# Side-chain substitutions in a minibinder against a Micromonospora PIN-domain protein

The target is a predicted nucleic acid-binding protein from Micromonospora that contains a PIN domain.

Target sequence: MFLDANVLYSRTLRDWICLLALESAYDLRYSEDVLAEWMYRLRRKRPELSEHAIGGQRRKFVAAFPNGMVTGCSPGSVPCPPDPDDRHVLAAALHGGVDVLVTNDRQGREAFPPECVRDHLEVQTADEFLDHVAEASMDLVWRVLARQLDYYRRTRGTGD

Starting binder: MKKKLTKKELDKRVKIKFKDFTPVQQRLLIEAIAELAKDPDYGKSPEEILDLYVEYYFAHYGN

In silico complex, binder last:
Amino acid sequence: MFLDANVLYSRTLRDWICLLALESAYDLRYSEDVLAEWMYRLRRKRPELSEHAIGGQRRKFVAAFPNGMVTGCSPGSVPCPPDPDDRHVLAAALHGGVDVLVTNDRQGREAFPPECVRDHLEVQTADEFLDHVAEASMDLVWRVLARQLDYYRRTRGTGD
Amino acid sequence: MKKKLTKKELDKRVKIKFKDFTPVQQRLLIEAIAELAKDPDYGKSPEEILDLYVEYYFAHYGN
Repeated sequence: MFLDANVLYSRTLRDWICLLALESAYDLRYSEDVLAEWMYRLRRKRPELSEHAIGGQRRKFVAAFPNGMVTGCSPGSVPCPPDPDDRHVLAAALHGGVDVLVTNDRQGREAFPPECVRDHLEVQTADEFLDHVAEASMDLVWRVLARQLDYYRRTRGTGD
Repeated sequence: MKKKLTKKELDKRVKIKFKDFTPVQQRLLIEAIAELAKDPDYGKSPEEILDLYVEYYFAHYGN
């Protein structure tokens, strides 16, 4: 699966999707352009975050998924969608040979009409993707919940 | 006094506490809590898991 930047920006969606990938539910793919867009949105929407903190989020994500980077693609290699900001996402997803492009809200399906999509690529919202993962294995989903809560208990305190 | 939450009661509490989640996100959380509570090695009731997740959520979004 390939991640659009609007999914990475949502901390809740990012945590669920990344932890499920670490549980081997699927292979997680991304590009430099997607990371750059994610960092740009963080800087604009969270001005209180230092550049060190923002860069730390990027480094941690890349360190967790070092083999997921799609490289060597040209955004101009695809004629669509017309919006250049969405075109780079489609170009990278197709170049990476993924089965699913995951994006958020109405920008997802509307930004990538069926005539733009080839090589059996399916475009799903993050909610649709998570729903499919849960249908396939709810065991992975509750293990992710347990891991989140165990990490929280270790780092914030031993509250009852 | 406090008893095991039914799945209907868990659903209601999640929908109220996390009204800003999408219906899919709410359902995923409800099902994950219910299934985790069935694991005897984890040893927490659905209410205990929900309370801990509420605390976790506010720690990440309350700042």

Every structure and binding effect described here is a computed prediction, not a measurement.

## Step 1

The binder takes glutamate in place of Ala32 (helix 2) and arginine in place of Ile49 (helix 3). Ala32 sits against the target's Val141, Trp142 and Leu145, while Ile49 grazes its Leu145 and Leu149.

The predicted loss is large, with no reliable bound structure. Both substitutions put charge beside a hydrophobic surface, so either could be responsible.

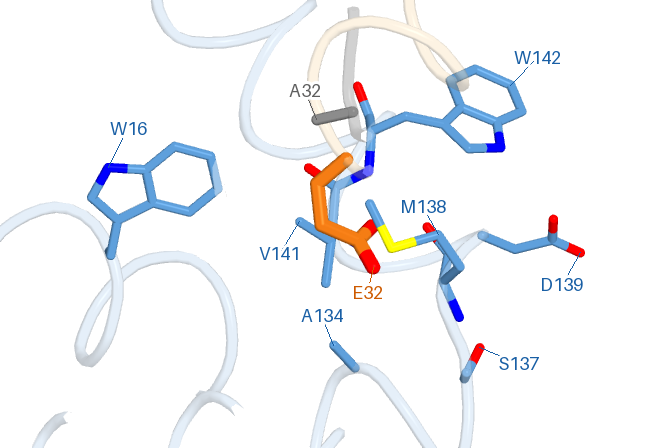
Glutamate in place of Ala32, overlaid on the baseline near target Val141 and Trp142, with the old side chain gray, the new orange and the target blue. Only one of the repeated predictions is pictured each time, with dashes for its possible hydrogen bonds; the description keeps to bonds found in a majority of the models.

## Step 2

Helix 3 gets phenylalanine in place of Tyr56, which rests against the target's Gln148, Leu149 and Tyr152.

This is predicted to bind much more tightly and becomes the baseline. The ring keeps the same neighbors, and binder Tyr61 gains contact with target Thr12. Removing the hydroxyl may spare the cost of burying a poorly satisfied polar group.

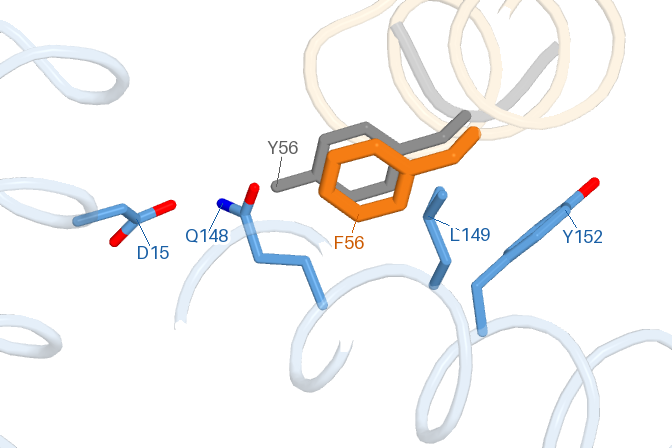
Phenylalanine in place of Tyr56, with target Gln148, Leu149 and Tyr152.

## Step 3

The substitutions are arginine in place of Gln25 (helix 2), leucine in place of Lys44 (a loop) and histidine in place of Tyr57 (helix 3). On the target, Gln25 hydrogen-bonds to Asp127, Lys44 lies near the similarly charged Arg153, and Tyr57 brushes Thr12.

Together they are expected to help, and all three are carried forward. Arg25 forms a salt bridge with target Asp127 and touches its Leu13, Leu44 removes the charge repulsion, and His57 remains peripheral. Better charge matching is plausible, though no substitution is isolated.

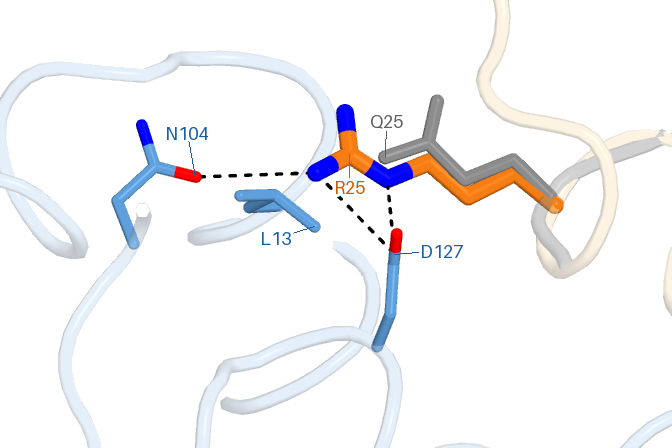
Arginine in place of Gln25, with target Leu13, Asn104 and Asp127.

## Step 4

Next come tryptophan in place of Ala32 and isoleucine in place of Glu55 (helix 3). Ala32 faces the target's hydrophobic patch around Trp142. Glu55 hydrogen-bonds to target Tyr152 and pairs with its Arg156.

Binding is predicted to weaken sharply, and no dependable complex emerges. Tryptophan may not fit the alanine's space, and isoleucine cannot make glutamate's polar interactions.

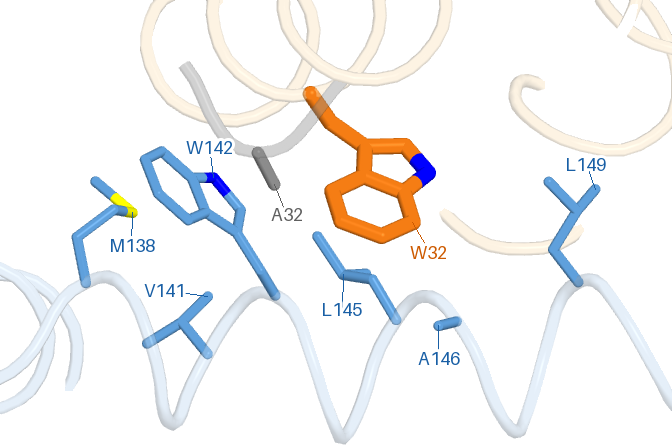
Tryptophan in place of Ala32, with target Val141, Trp142 and Leu145.

## Step 5

This step puts threonine in place of Val24 (helix 2) and phenylalanine in place of His60 (helix 3). Val24 touches the target's Asp127 and Asp131. His60 touches its Tyr152 and makes a backbone hydrogen bond to its Arg11.

Predicted binding is about the same, so the baseline stays. Phe60 keeps those interactions and reaches target Tyr151, while Thr24 loses target Asp131. The extra aromatic contact brings no evident benefit.

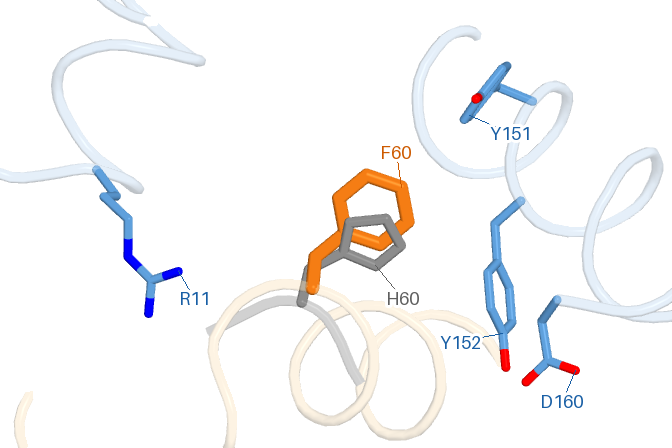
Phenylalanine in place of His60, with target Arg11, Tyr151 and Tyr152.

## Step 6

Serine goes in place of Thr22, a loop residue that leans on and hydrogen-bonds to target Asp127.

No real change is predicted, and threonine stays. Serine preserves the hydrogen bond, suggesting that the methyl group is dispensable.

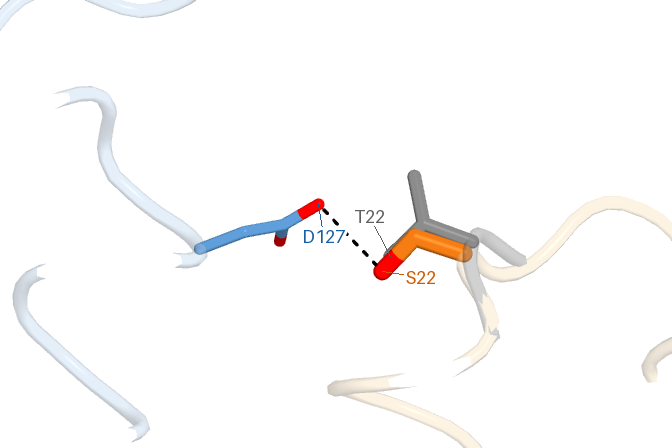
Serine in place of Thr22, with target Asp127.

## Step 7

The binder receives valine in place of Arg25, tryptophan in place of Glu31 (helix 2) and tryptophan in place of Phe56. Arg25 pairs with target Asp127, Glu31 touches target Met138, and Phe56 lies against target Gln148, Leu149 and Tyr152.

The combination is expected to hurt badly. Val25 reaches target Thr12 and Trp16 but gives up the salt bridge. Trp31 still touches target Met138, while Trp56 loses target Leu149. Lost charge pairing and an oversized ring are both candidate causes.

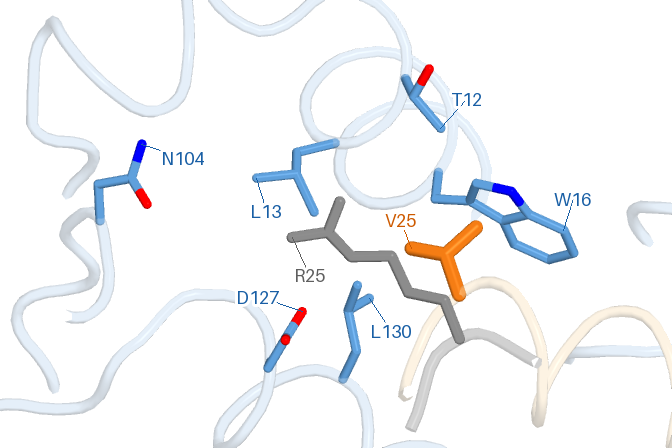
Valine in place of Arg25, with target Thr12, Trp16 and Asp127.

## Step 8

Here it is glutamine in place of Glu31, leucine in place of Glu35 (helix 2) and arginine in place of Tyr53 (helix 3). The glutamates touch target Met138 and Trp142 respectively, and Tyr53 covers target Leu145 and Leu149.

The variant is predicted to bind far more weakly and has no trustworthy placement. A charge facing leucines is a natural suspect, but the other substitutions may contribute.

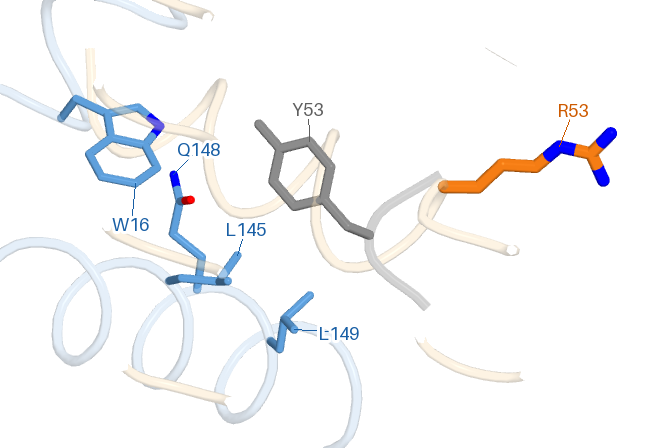
Arginine in place of Tyr53, overlaid on the baseline near target Leu145 and Leu149.

## Step 9

Threonine in place of Val24 returns, with arginine in place of Asp39 (a loop) and glutamate in place of Leu52 (helix 3). Val24 touches target Asp127 and Asp131, Asp39 skims target Trp142, and Leu52 meets target Leu149, Tyr152 and Arg153.

Predicted binding holds level, and nothing is kept. Arg39 settles against target Trp142, and Glu52 forms salt bridges with target Arg153 and Arg156. Binder Phe56 loses target Leu149, however, so gains and losses may cancel.

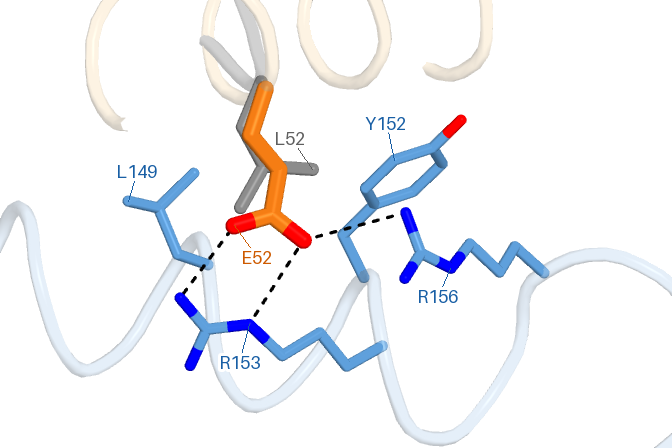
Glutamate in place of Leu52, with target Leu149, Tyr152, Arg153 and Arg156.

## Step 10

The binder takes isoleucine in place of Leu28 (helix 2), which touches target Leu130, and alanine in place of Pro46 (helix 3), which has no lasting target contact.

The prediction hardly moves, so the baseline stands. Ile28 adds target Ala134, while binder Ala32 loses target Leu145, perhaps an even trade.

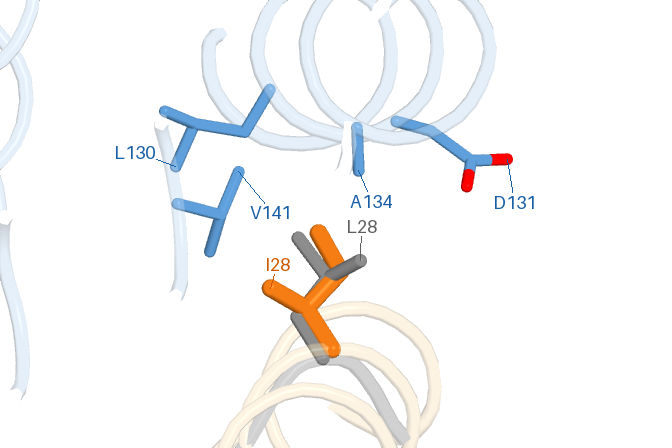
Isoleucine in place of Leu28, with target Leu130 and Ala134.

## Step 11

Valine in place of Arg25, the partner of target Asp127, comes with phenylalanine in place of Leu28, the neighbor of target Leu130.

A large loss is predicted, even though Phe28 spreads across target Trp16, Leu130, Ala134 and Val141. As in step 7, Val25 gives up the salt bridge, which points toward that substitution without isolating it.

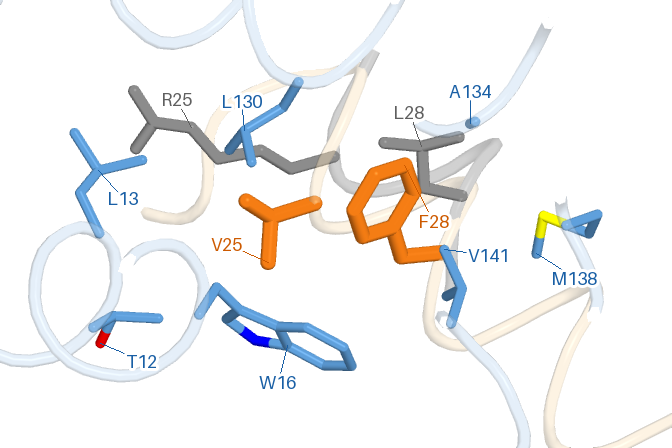
Phenylalanine in place of Leu28 and valine in place of Arg25, with target Trp16, Leu130 and Val141.

## Step 12

This step puts methionine in place of Leu36 (helix 2) and proline in place of Tyr42 (a loop). Leu36 contacts target Trp142, Leu145 and Ala146. Tyr42 touches target Ala146 and hydrogen-bonds to its Arg153.

The pair is predicted to weaken binding. Met36 keeps leucine's contacts and adds target Leu149, but Pro42 loses tyrosine's interactions and may distort the loop.

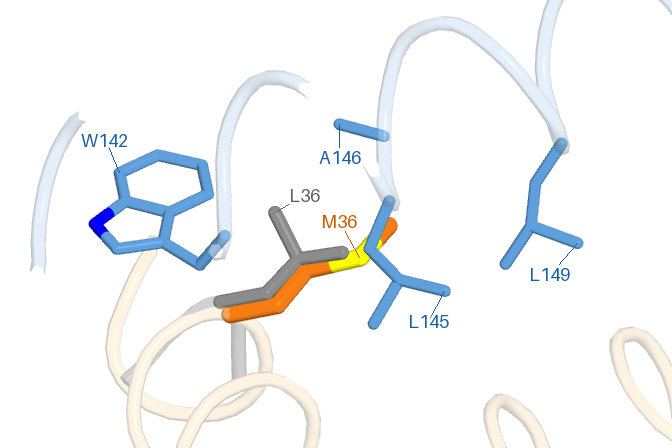
Methionine in place of Leu36, with target Trp142, Leu145, Ala146 and Leu149.

## Step 13

Helix 2 receives glutamate in place of Leu29, which grazes target Leu145, and phenylalanine in place of Leu36, beside target Trp142, Leu145 and Ala146.

This is expected to hurt. Glu29 makes no stable target contact, and Phe36 keeps leucine's neighbors. Binder Ala32 loses target Val141 and Leu145, and binder Arg25 loses its salt bridge, hinting that the helix shifts.

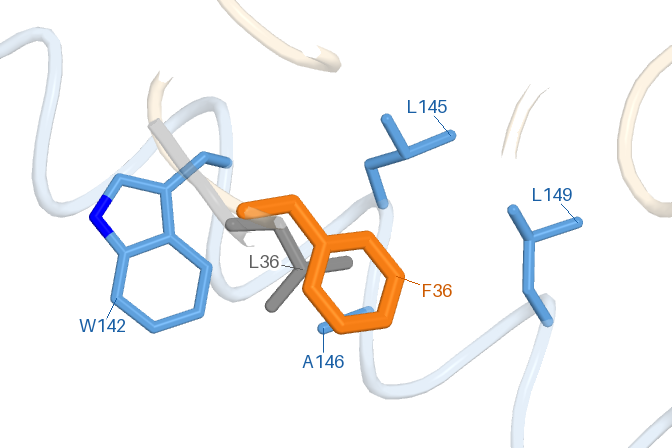
Phenylalanine in place of Leu36, with target Trp142, Leu145 and Ala146.

## Step 14

Phenylalanine in place of Leu36 joins phenylalanine in place of Tyr53 and tryptophan in place of Phe56. The old residues line the target helix running from Trp142 to Tyr152.

The predicted loss is large. All three keep their neighbors, and Trp56 adds target Asp15, but binder Ala32, Leu52 and Tyr61 lose contacts. The added bulk may push the surfaces apart.

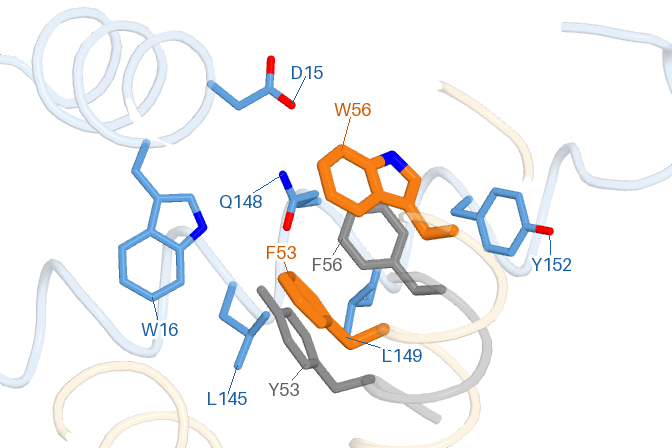
Tryptophan in place of Phe56 and phenylalanine in place of Tyr53, with target Leu145, Leu149 and Tyr152.

## Step 15

Isoleucine in place of Leu28, beside target Leu130, is combined with arginine in place of Asp39, which skims target Trp142.

The pair is predicted to bind more tightly and becomes the baseline. Ile28 touches target Trp16, Leu130 and Ala134, suggesting a better hydrophobic fit. Arg39 lies against target Trp142, possibly making a cation–π interaction. Each appeared earlier in a neutral combination, so neither earns sole credit.

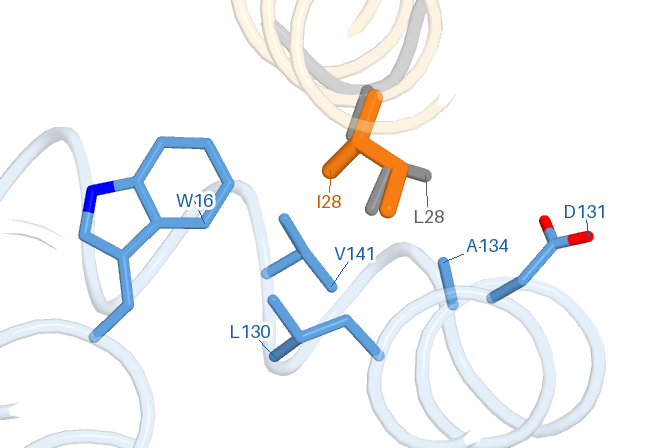
Isoleucine in place of Leu28, with target Trp16, Leu130 and Ala134.

## Step 16

The only substitution is threonine in place of Val24, which touches target Asp127 and Asp131.

Predicted binding is essentially unchanged, and valine stays. The similarly shaped Thr24 retains only the target Asp127 contact, suggesting a tolerant position.

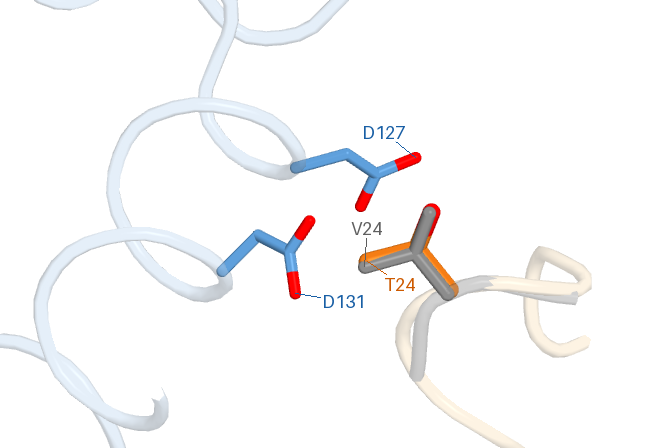
Threonine in place of Val24, with target Asp127 and Asp131.

## What this target wants from a binder

The best design comes from step 15 and is predicted to bind much more tightly than the start. It carries Arg25, Ile28, Arg39, Leu44, Phe56 and His57.

Final binder: MKKKLTKKELDKRVKIKFKDFTPVRQRILIEAIAELAKRPDYGLSPEEILDLYVEFHFAHYGN

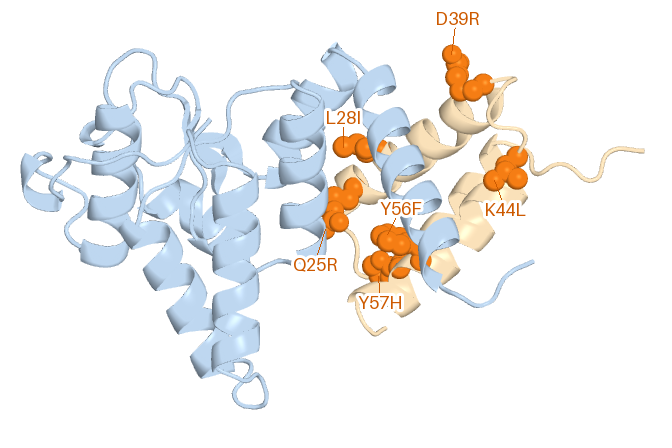
The final complex, with the target pale blue, the binder pale orange and substituted side chains as orange spheres.

The predictions favor closely fitted hydrophobic side chains on binder helices 2 and 3. Ile28, a small Ala32, Leu36 and Tyr53 cover the target surface formed by Trp16, Leu130 and Val141 through Leu149. The clearest single preference is phenylalanine over tyrosine at binder position 56, beside target Gln148 and Tyr152.

Around that core, the predictions favor complementary polar groups. The binder offers a hydroxyl at 22 for target Asp127, Arg27 for target Asp131, Glu55 for target Arg156 and Arg39 against target Trp142, and it drops the positive charge near target Arg153. Arginine is also favored at binder position 25, although its salt bridge is not evident in the final model.

Judging from combined substitutions, the binder should avoid charge at 32 or 53, large rings at 32 or 36, tryptophan at 56 and valine at 25. Extra contacts alone do not reliably improve predicted binding.